# Mutations in a nanobody against a response regulator receiver protein

The target is a response regulator receiver protein from Sphaerobacter, and the binder is a nanobody.

Target sequence: MQYSHAMKDVAMQFVLLDPNPDSAAEVRYVLSEAGHDVALATTIDEACRAAVLTSPDAVLVSTTATQIDVRLLRDKLQQLNYTGPILRIEPGME

Starting nanobody: DVQLQASGGGSVQAGGSLRLSCVASQNISTSNAMGWYRQVPGSQRERVALIISSYSFYAGSVEGRFTISRDNAKNSIYLQMNNLKPEDSAVYYCRADGSRAYWGQGTQVTVSS

Co-folded model of the target and the binder:
């Protein structure tokens, strides 16, 4: 990859925790079209493994993850030395 | 280089509202990540809201109260902050991710009980 200050946006790395694979694929598609990388996870344990493997800039929690205990997710990620943000997804307003 | 100018901070009572603005010196593609961070003295900056393409992302502590938006014609993003709480008091910074990370100067938000 050629270093070019003017030719490339900074790509972000995300872990997306979404128990619903169809909605997860849609979010990943949109973010990938914007030039970002997304690792998908359907459970807290998968999200933690993905966070260790990819060192993400943020862990994203889908709106369909209403049964996911975000406090438990945060505690487990902190135990794995993840100190980045955990963000909930909201579709953009028209 | 992109320069970011943040404004709109101030003092307000709990339950009140404020709207922060961040104007970029250049056109910003919607594919670029832009967002708001906040920092309380003695702590690290924390990401409060992020906008990329058609998605907005929020820290759990502000979900439902804060709304990030973008006006591409004005090269601007905004943070509408409703139902403010004393724990929202911080210096707020905008950030844009382009060829590198660009930061605005902070704007102080103070919420009194």
């Amino acid at each position: 990859m050629q270093y070019s200050h003017a030719m490339k946006d900074v790509a972000m790395q995300f872990v997306l925790l979404d128990p619903n694979p169809d909605s997860a694929a849609e979010v990943r598609y949109v973010l990938s079209e914007a030039g970002h990388d997304v690792a998908l996870a359907t459970t807290i344990d998968e999200a933690c493994r993905a966070a260790v493997l990819t060192s993400p800039d943020a862990v994203l929690v889908s709106t369909t993850a209403t049964q996911i205990d975000v406090r438990l997710l945060r505690d487990k990620l902190q135990q794995l030395n993840y100190t980045g943000p955990i963000l909930r997804i909201e579709p953009g307003m028209e | 280089d992109v320069q970011l100018q943040a404004s709109g901070g101030g003092s307000v009572q709990a339950g009140g509202s404020l709207r922060l603005s961040c104007v970029a010196s250049q056109n910003i593609s919607t594919s670029n990540a832009m967002g708001w961070y906040r920092q309380v003295p003695g702590s690290q900056r924390e990401r409060v809201a992020l906008i990329i393409s058609s998605y907005s992302f929020y820290a759990g502590s502000v979900e439902g109260r804060f709304t990030i938006s973008r006006d591409n014609a004005k090269n601007s993003i905004y943070l509408q902050m409703n139902n403010l709480k004393p724990e929202d008091s911080a210096v707020y910074y905008c950030r844009a991710d382009g060829s590198r990370a660009y930061w605005g100067q902070g704007t102080q938000v103070t919420v009194s009980s």

Every structure and every binding outcome below was computed by a model; none of it was measured in a laboratory.

## S56G

Mutant S56G; the target binding diminished, by a plain margin in the model's prediction. Residues are numbered sequentially along each chain, so S56 is simply the nanobody's 56th residue, in CDR2. In the starting design, the first reference, its backbone hydrogen-bonded with the backbone of the target's E90, on an edge strand of the site. With glycine there, the model no longer placed this part of the binder with confidence, so that bond could not be counted on. Glycine has no side chain and makes a chain more flexible, which may have made the loop harder to hold in place. The starting design remained the reference.

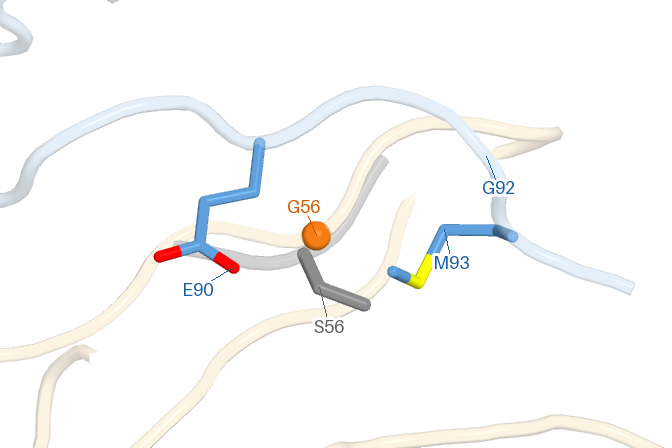
The S56G mutation, with the old side chain in gray, the new one in orange and target residues E90, G92 and M93 in blue. Dashes in these pictures mark polar contacts in a single prediction; only those that persist from model to model count as bonds in the text.

## G98R

The G98R variant looked like a better binder than the reference, a plain gain by prediction. G98 sits in CDR3, where it made only slight contact with the target's loop residues K8 and V10. As arginine, the same position formed a backbone-to-backbone hydrogen bond with V10. Elsewhere, the binder's N32 gained a hydrogen bond to the target's D9. Arginine is positively charged and D9 is negatively charged, so a favorable charge environment may have contributed, although no direct contact between the two was modelled. G98R was carried forward, and the design containing it became the reference.

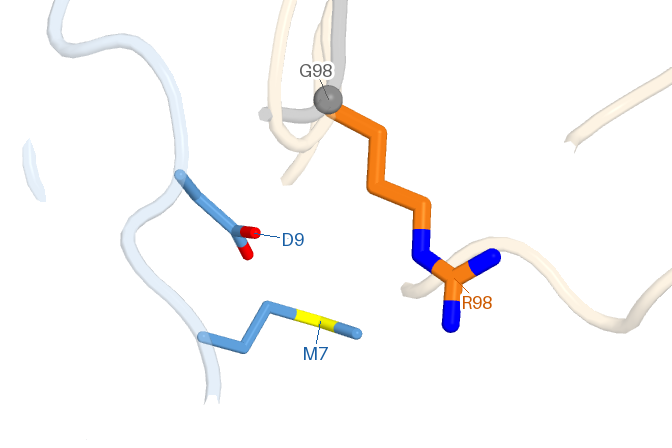
The G98R mutation in CDR3, shown with target residues M7 and D9.

## S31L and F57P

Per the model, binding after S31L and F57P together, relative to the reference, moved sharply downward. S31, in CDR1, had packed against the target's A34 and used its backbone to hydrogen-bond to H36. F57, in CDR2, had rested on a greasy cluster made of L31, L60, L87 and I89. Neither new residue had a reliable modelled position at the interface. Proline is smaller than phenylalanine and has no aromatic ring, so it probably covers that cluster poorly. Still, the two mutations arrived together, and the loss cannot be assigned to either one. The reference stayed as it was.

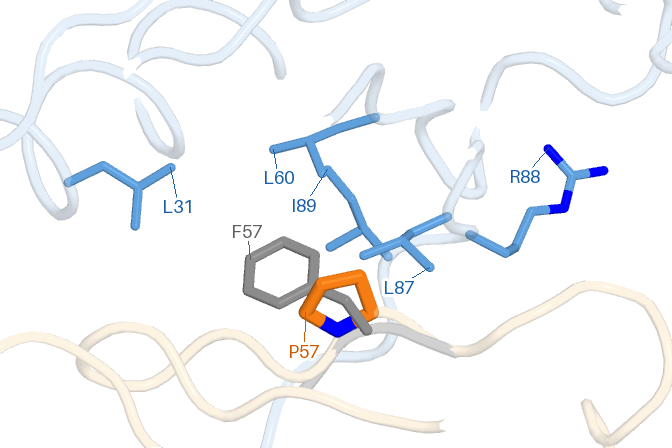
The F57P mutation laid onto the reference pose, with target residues L31, L60, L87, R88 and I89.

## N32K and A33V

Mutant N32K with A33V; the target binding diminished, and the predicted drop was large. Both positions are in CDR1. N32 had been hydrogen-bonded to the target's D9, while A33 made light contact with M12. After the changes, the model gave no dependable placement for either residue. On charge alone, lysine might be expected to suit the acidic D9, so the result is a reminder that a matching charge is not enough by itself. The contacts do not explain the loss, nor do they show which of the two mutations mattered more. Neither was kept.

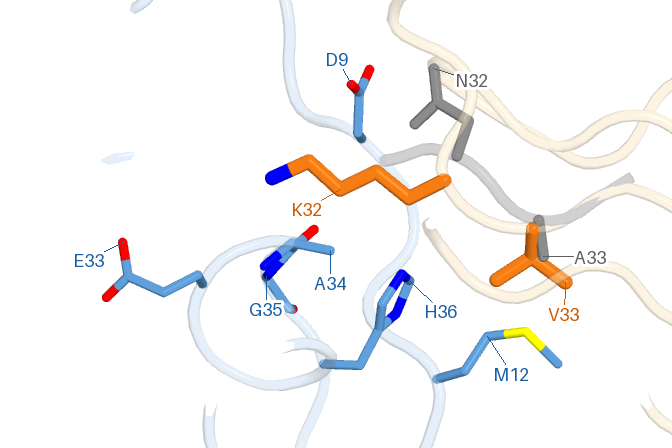
The N32K and A33V mutations laid onto the reference pose, with target residues D9, M12, E33, A34, G35 and H36.

## S54Y and F57E

The S54Y and F57E variant looked like a far worse binder than the reference, according to the prediction. Both residues belong to CDR2. S54 had paired backbone to backbone with the target's G92, and F57 had covered the L31, L60, L87 and I89 cluster. Neither interaction survived in a form the model could place with assurance. Glutamate is negatively charged, and burying a charge against nonpolar side chains is generally costly, which offers a likely reason for part of the loss. S54Y was never separated from it, so its own effect is unknown. The reference did not change.

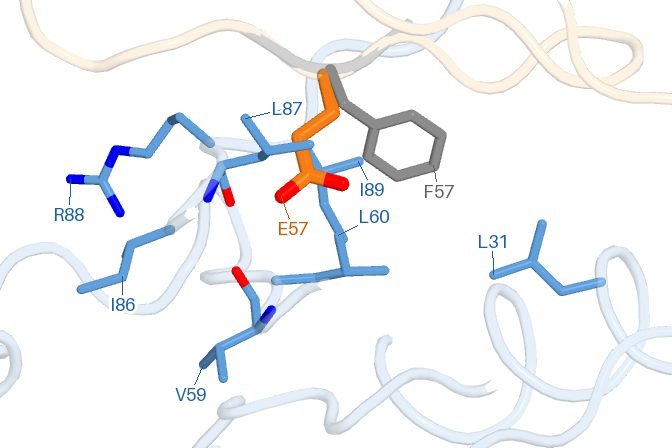
The F57E mutation laid onto the reference pose, with target residues L31, V59, L60, I86, L87, R88 and I89.

## S56A and R98L

Per the model, binding after S56A and R98L, relative to the reference, moved downward by a large amount. S56 in CDR2 and R98 in CDR3 each supplied a backbone hydrogen bond, the first with the target's E90 and the second with V10. With alanine and leucine in their places, the modelled pose became too uncertain to credit either bond. Leucine removes the positive charge at position 98, which may have hurt. This double change alone cannot divide the loss between the two loops, and the reference was retained.

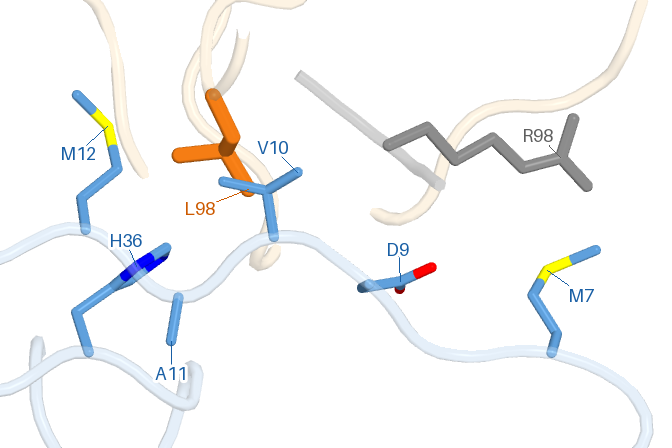
The R98L mutation laid onto the reference pose, with target residues M7, D9, V10, A11, M12 and H36.

## Y55G

Mutant Y55G; the target binding diminished, with a large loss predicted. Y55 is a CDR2 residue, and its side chain had packed on V27 and V30 of a target helix and on I89 of a neighboring strand. Glycine has no side chain with which to fill that space, and the model could not settle on a trustworthy arrangement for it. The simplest inference is that the nonpolar surface lost its cover when the tyrosine was removed. The reference kept Y55.

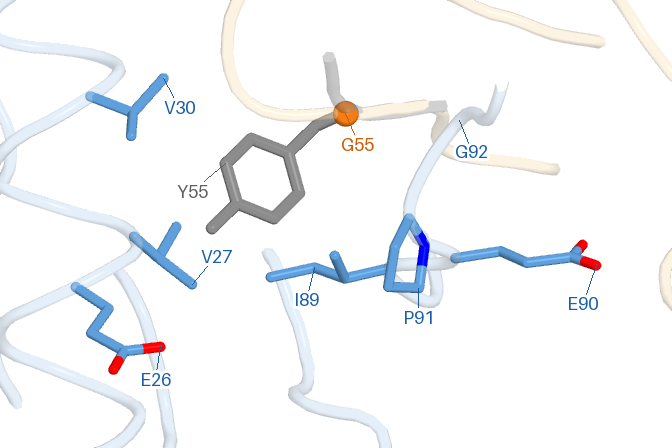
The Y55G mutation laid onto the reference pose, with target residues E26, V27, V30, I89, E90, P91 and G92.

## Y55H

The Y55H variant looked like a far worse binder than the reference in the model's estimate. The starting contacts were the same: tyrosine against the target's V27, V30 and I89. Histidine is also aromatic, but its ring is smaller and more polar, and no firm position at the interface emerged for it. Having a ring at position 55 therefore did not seem to be sufficient. Size and a more nonpolar face probably matter as well on this greasy patch. Y55 was again retained.

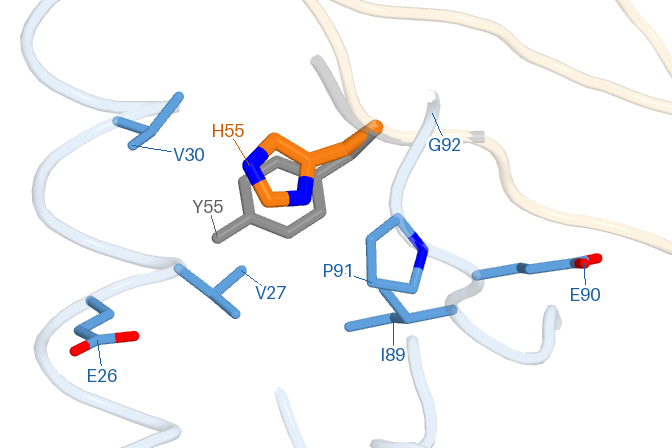
The Y55H mutation laid onto the reference pose, with target residues E26, V27, V30, I89, E90, P91 and G92.

## R98P

Per the model, binding after R98P, relative to the reference, moved strongly downward. R98 had been joined to the target's V10 by a backbone-to-backbone hydrogen bond in CDR3. Proline's backbone nitrogen carries no hydrogen to donate, and its ring restricts the chain, so it is a risky residue wherever a loop relies on its backbone. The model found no reliable pose for the mutant. Proline also removes arginine's charge, so backbone and side-chain effects may both have contributed. The reference went forward with R98 intact.

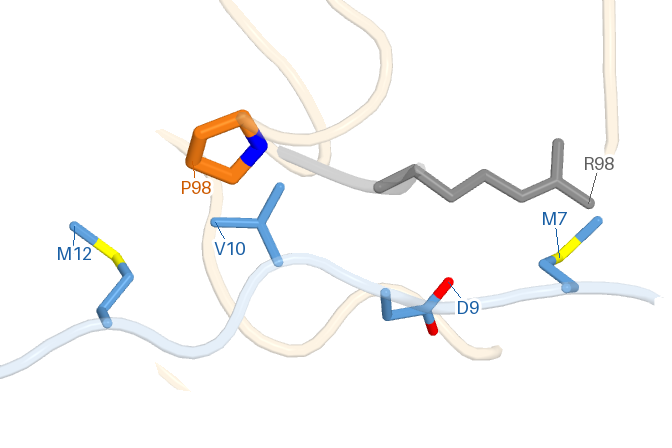
The R98P mutation laid onto the reference pose, with target residues M7, D9, V10 and M12.

## S99L

Mutant S99L; the target binding diminished, a plain step down by prediction. S99 follows R98 in CDR3 and had only grazed the target's K8, D9 and V10. The larger leucine packed on M7 instead, and the binder's I52 picked up a contact with H36. On paper these are gains, and both are of a kind that often helps. They did not translate into a better predicted outcome, and the contacts alone do not say why. The serine stayed in the reference.

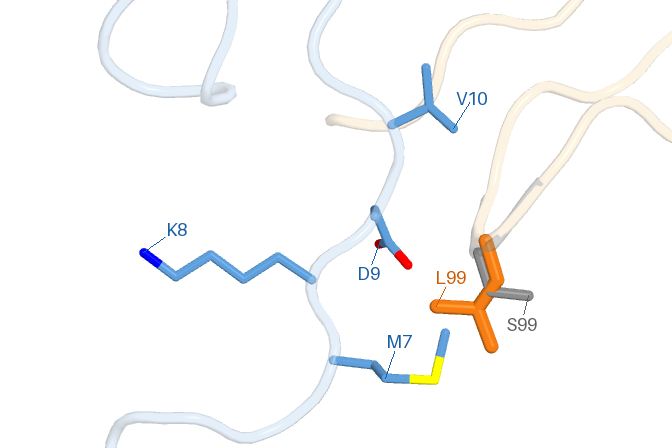
The S99L mutation in CDR3, with target residues M7, K8, D9 and V10.

## R98L

The R98L variant, now without any companion mutation, looked like a far worse binder than the reference, as modelled. This time the pose was clear enough to read, and L98 kept the backbone hydrogen bond with the target's V10. That bond therefore cannot account for the difference. What changed was the side chain, from long and positively charged to nonpolar. Losing a positive charge near the acidic D9 is a plausible reason, though no direct contact between R98 and D9 was modelled. The result also shows that R98L was costly by itself, leaving S56A's share in the earlier pair unresolved. R98 remained.

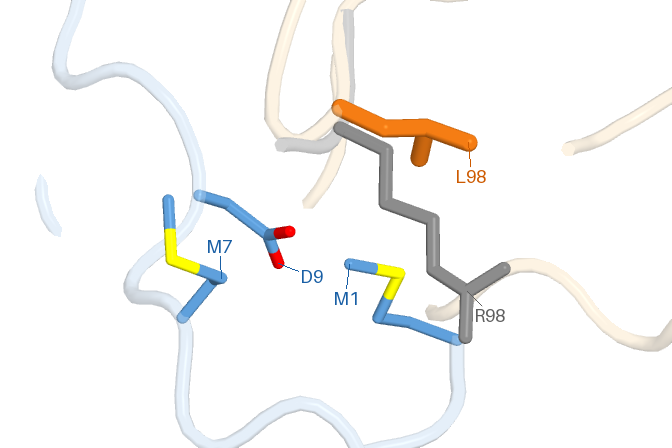
The R98L mutation made alone, with target residues M1, M7 and D9.

## S31R and A59I

Per the model, binding after S31R and A59I, relative to the reference, moved upward by a plain margin. R31, in CDR1, kept the contacts S31 had made: packing on the target's A34 and a backbone hydrogen bond to H36. I59, at the end of CDR2, still made only light contact with I86 and L87. The visible changes were elsewhere. The binder's L50 shifted from L87 to M12, I52 packed on H36, and D97 packed on V10. Arginine's positive charge may suit the region around the target's acidic E33, but no salt bridge was modelled. The two mutations share the credit, and both entered the new reference.

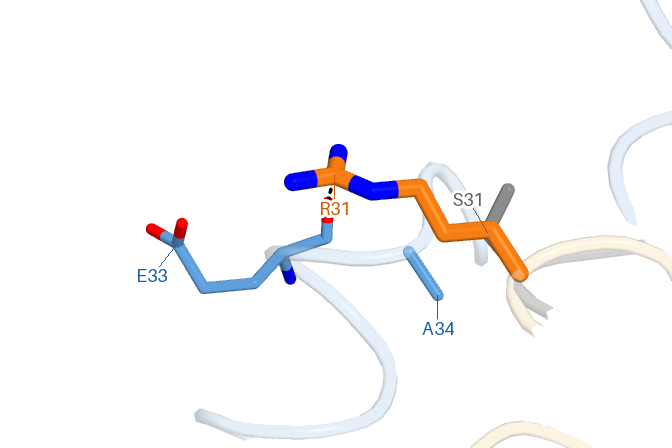
The S31R mutation in CDR1, with target residues E33 and A34.

## Y55I

Mutant Y55I; the target binding diminished, plainly rather than drastically, in the prediction. In the current reference, Y55 packed on the target's V27, V30, I89 and P91. Isoleucine held on to V27 and V30 and added L31, but lost I89 and P91. The binder's L50 and D97 also lost their packing on M12 and V10. One unfavorable feature, the binder's E63 sitting near the like-charged E90, disappeared without rescuing the result. Isoleucine is nonpolar but smaller than tyrosine, so it probably could not cover the whole patch. Y55 stayed.

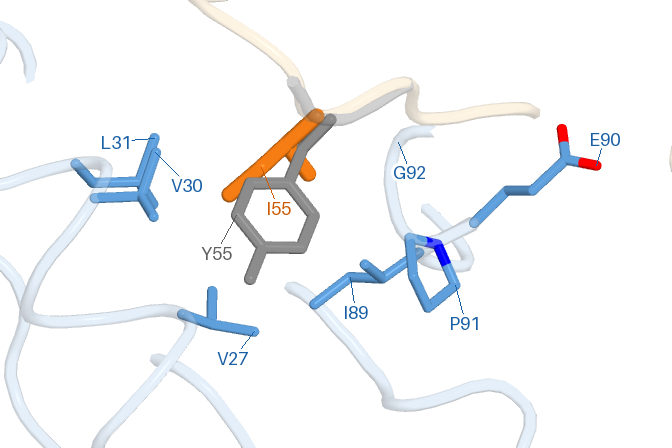
The Y55I mutation in CDR2, with target residues V27, V30, L31, I89, E90, P91 and G92.

## S56L

The S56L variant looked like a far better binder than the reference, by the model's reckoning. Leucine preserved the backbone hydrogen bond with the target's E90 and added side-chain packing on E90 and G92. Its neighbors gained too: the binder's Y55 now packed on E90, and F57 on F14. The close approach of E63 to the like-charged E90 was also gone. A likely reason for the improvement is that leucine offers much more nonpolar surface than serine while leaving the backbone pairing in place. S56L was carried forward into a new reference.

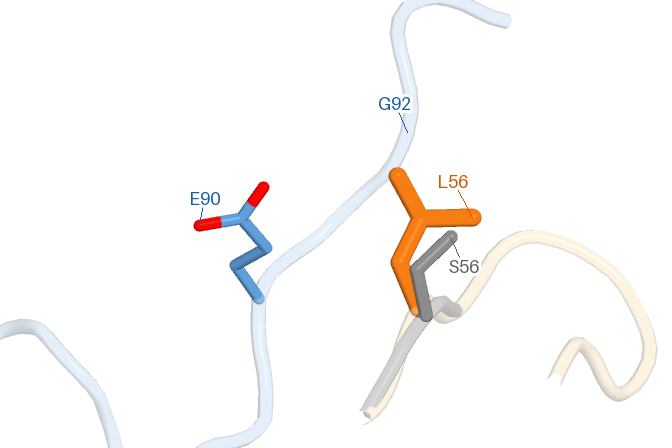
The S56L mutation in CDR2, with target residues E90 and G92.

## L56Q

Per the model, binding after L56Q, relative to the reference, moved far downward. Glutamine kept the backbone hydrogen bond with the target's E90, but the packing on E90 and G92 was lost. So were Y55's contact with E90 and F57's contact with F14. Glutamine is similar in size to leucine but polar, which suggests that nonpolar character, more than bulk, is what helps here. The leucine was retained.

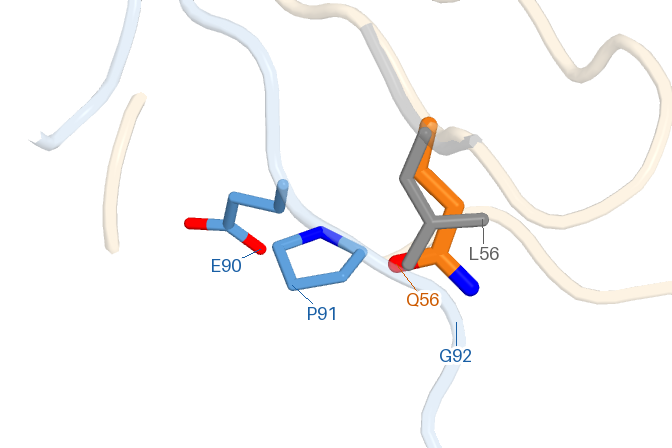
The L56Q mutation in CDR2, with target residues E90, P91 and G92.

## R31Y

Mutant R31Y; the target binding diminished, and the predicted loss was large. R31 had packed on the target's A34 and hydrogen-bonded to H36 through its backbone. Tyrosine made no lasting contact with the target. The effects spread into CDR2: L50 lost M12, Y55 and L56 lost their packing on E90, and E63 again sat near that like-charged residue. Tyrosine is bulky but uncharged, so the loss of arginine's positive charge may be part of the reason. R31 stayed in the reference.

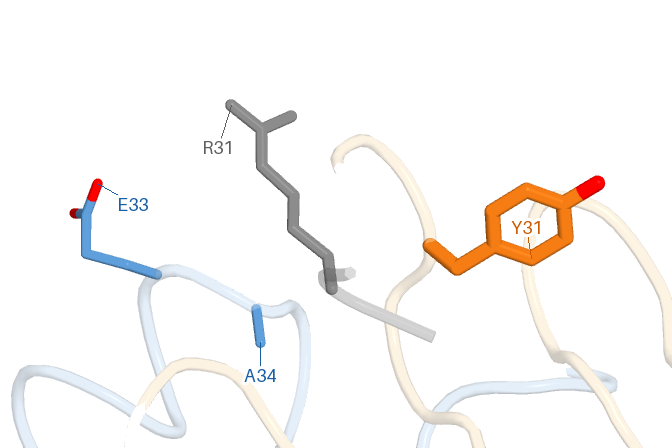
The R31Y mutation in CDR1, with target residues E33 and A34.

## A101Y

The A101Y variant looked like a far worse binder than the reference in the prediction. A101 is a small CDR3 residue that only brushed the target's V10. Tyrosine is much larger, and the model could not place it with confidence. Since A101 contributed little direct contact, the loss more likely reflects disturbance of the loop by the added bulk than a missing interaction, but the contacts cannot confirm this. Alanine was kept.

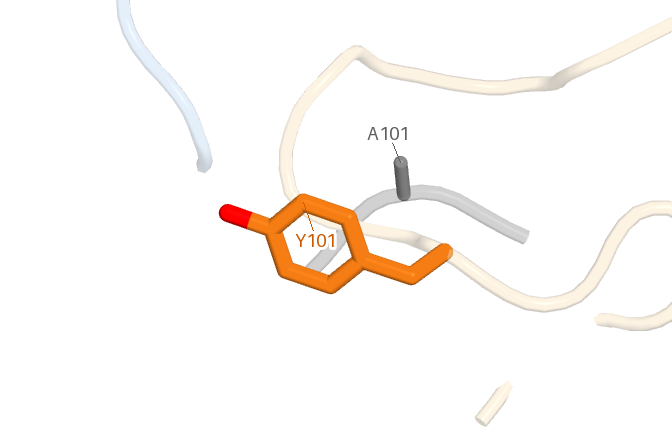
The A101Y mutation laid onto the reference pose, where no target residue is close enough to be drawn.

## The best design

The best design overall was the S56L candidate, which also carries G98R, S31R and A59I. Its binding was predicted to be far better than that of the starting nanobody, and its modelled interface was confident.

Best nanobody: DVQLQASGGGSVQAGGSLRLSCVASQNISTRNAMGWYRQVPGSQRERVALIISSYLFYIGSVEGRFTISRDNAKNSIYLQMNNLKPEDSAVYYCRADRSRAYWGQGTQVTVSS

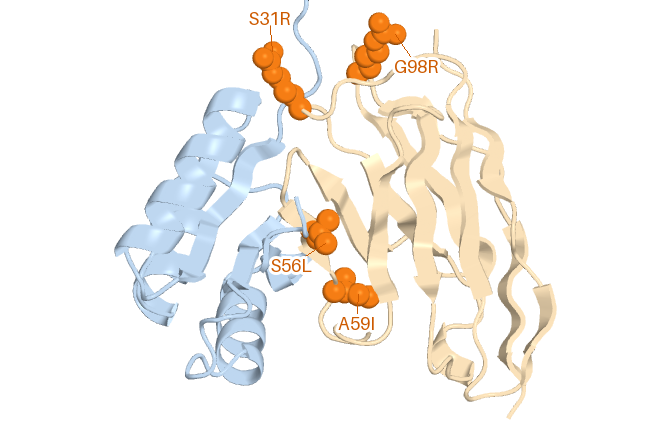
The whole complex, with the target in pale blue, the nanobody in pale orange and the side chains that differ from the start as orange spheres.

## What this target wants from a binder

The predictions favor a CDR2 that combines backbone pairing with broad nonpolar cover. In the best design, S54, L56 and Y58 pair through their backbones with the target's G92, E90 and R88, while Y55 and F57 cover its greasy surface. Position 55 favors tyrosine: glycine, histidine and isoleucine all fared worse, with isoleucine losing the least. Position 56 favors leucine over serine and glutamine, and serine over glycine, so a nonpolar side chain is the best supported choice there.

F57 is probably best left as a large aromatic residue facing L31, L60, L87 and I89. Proline and glutamate both appeared in much worse candidates, but each came with a second mutation, so this advice is less certain. The same caution applies to N32, which hydrogen-bonds to D9, and to its neighbor A33.

Arginine is favored at position 98, where glycine, leucine and proline all did worse. The leucine result shows that the backbone bond with V10 is not enough. At position 31, arginine clearly outperformed tyrosine, but its advantage over serine was seen only alongside A59I. Positive charge may be the common thread at both sites, near the target's acidic D9 and E33, though no salt bridge supports that idea directly.

The remaining warnings concern CDR3. Larger residues at S99 and A101 were both predicted to weaken binding, even when S99L gained a new contact. What the predictions favor, then, is keeping those two positions small, keeping CDR2 nonpolar where it meets the greasy patch, and not assuming that an extra contact or a preserved hydrogen bond will be enough.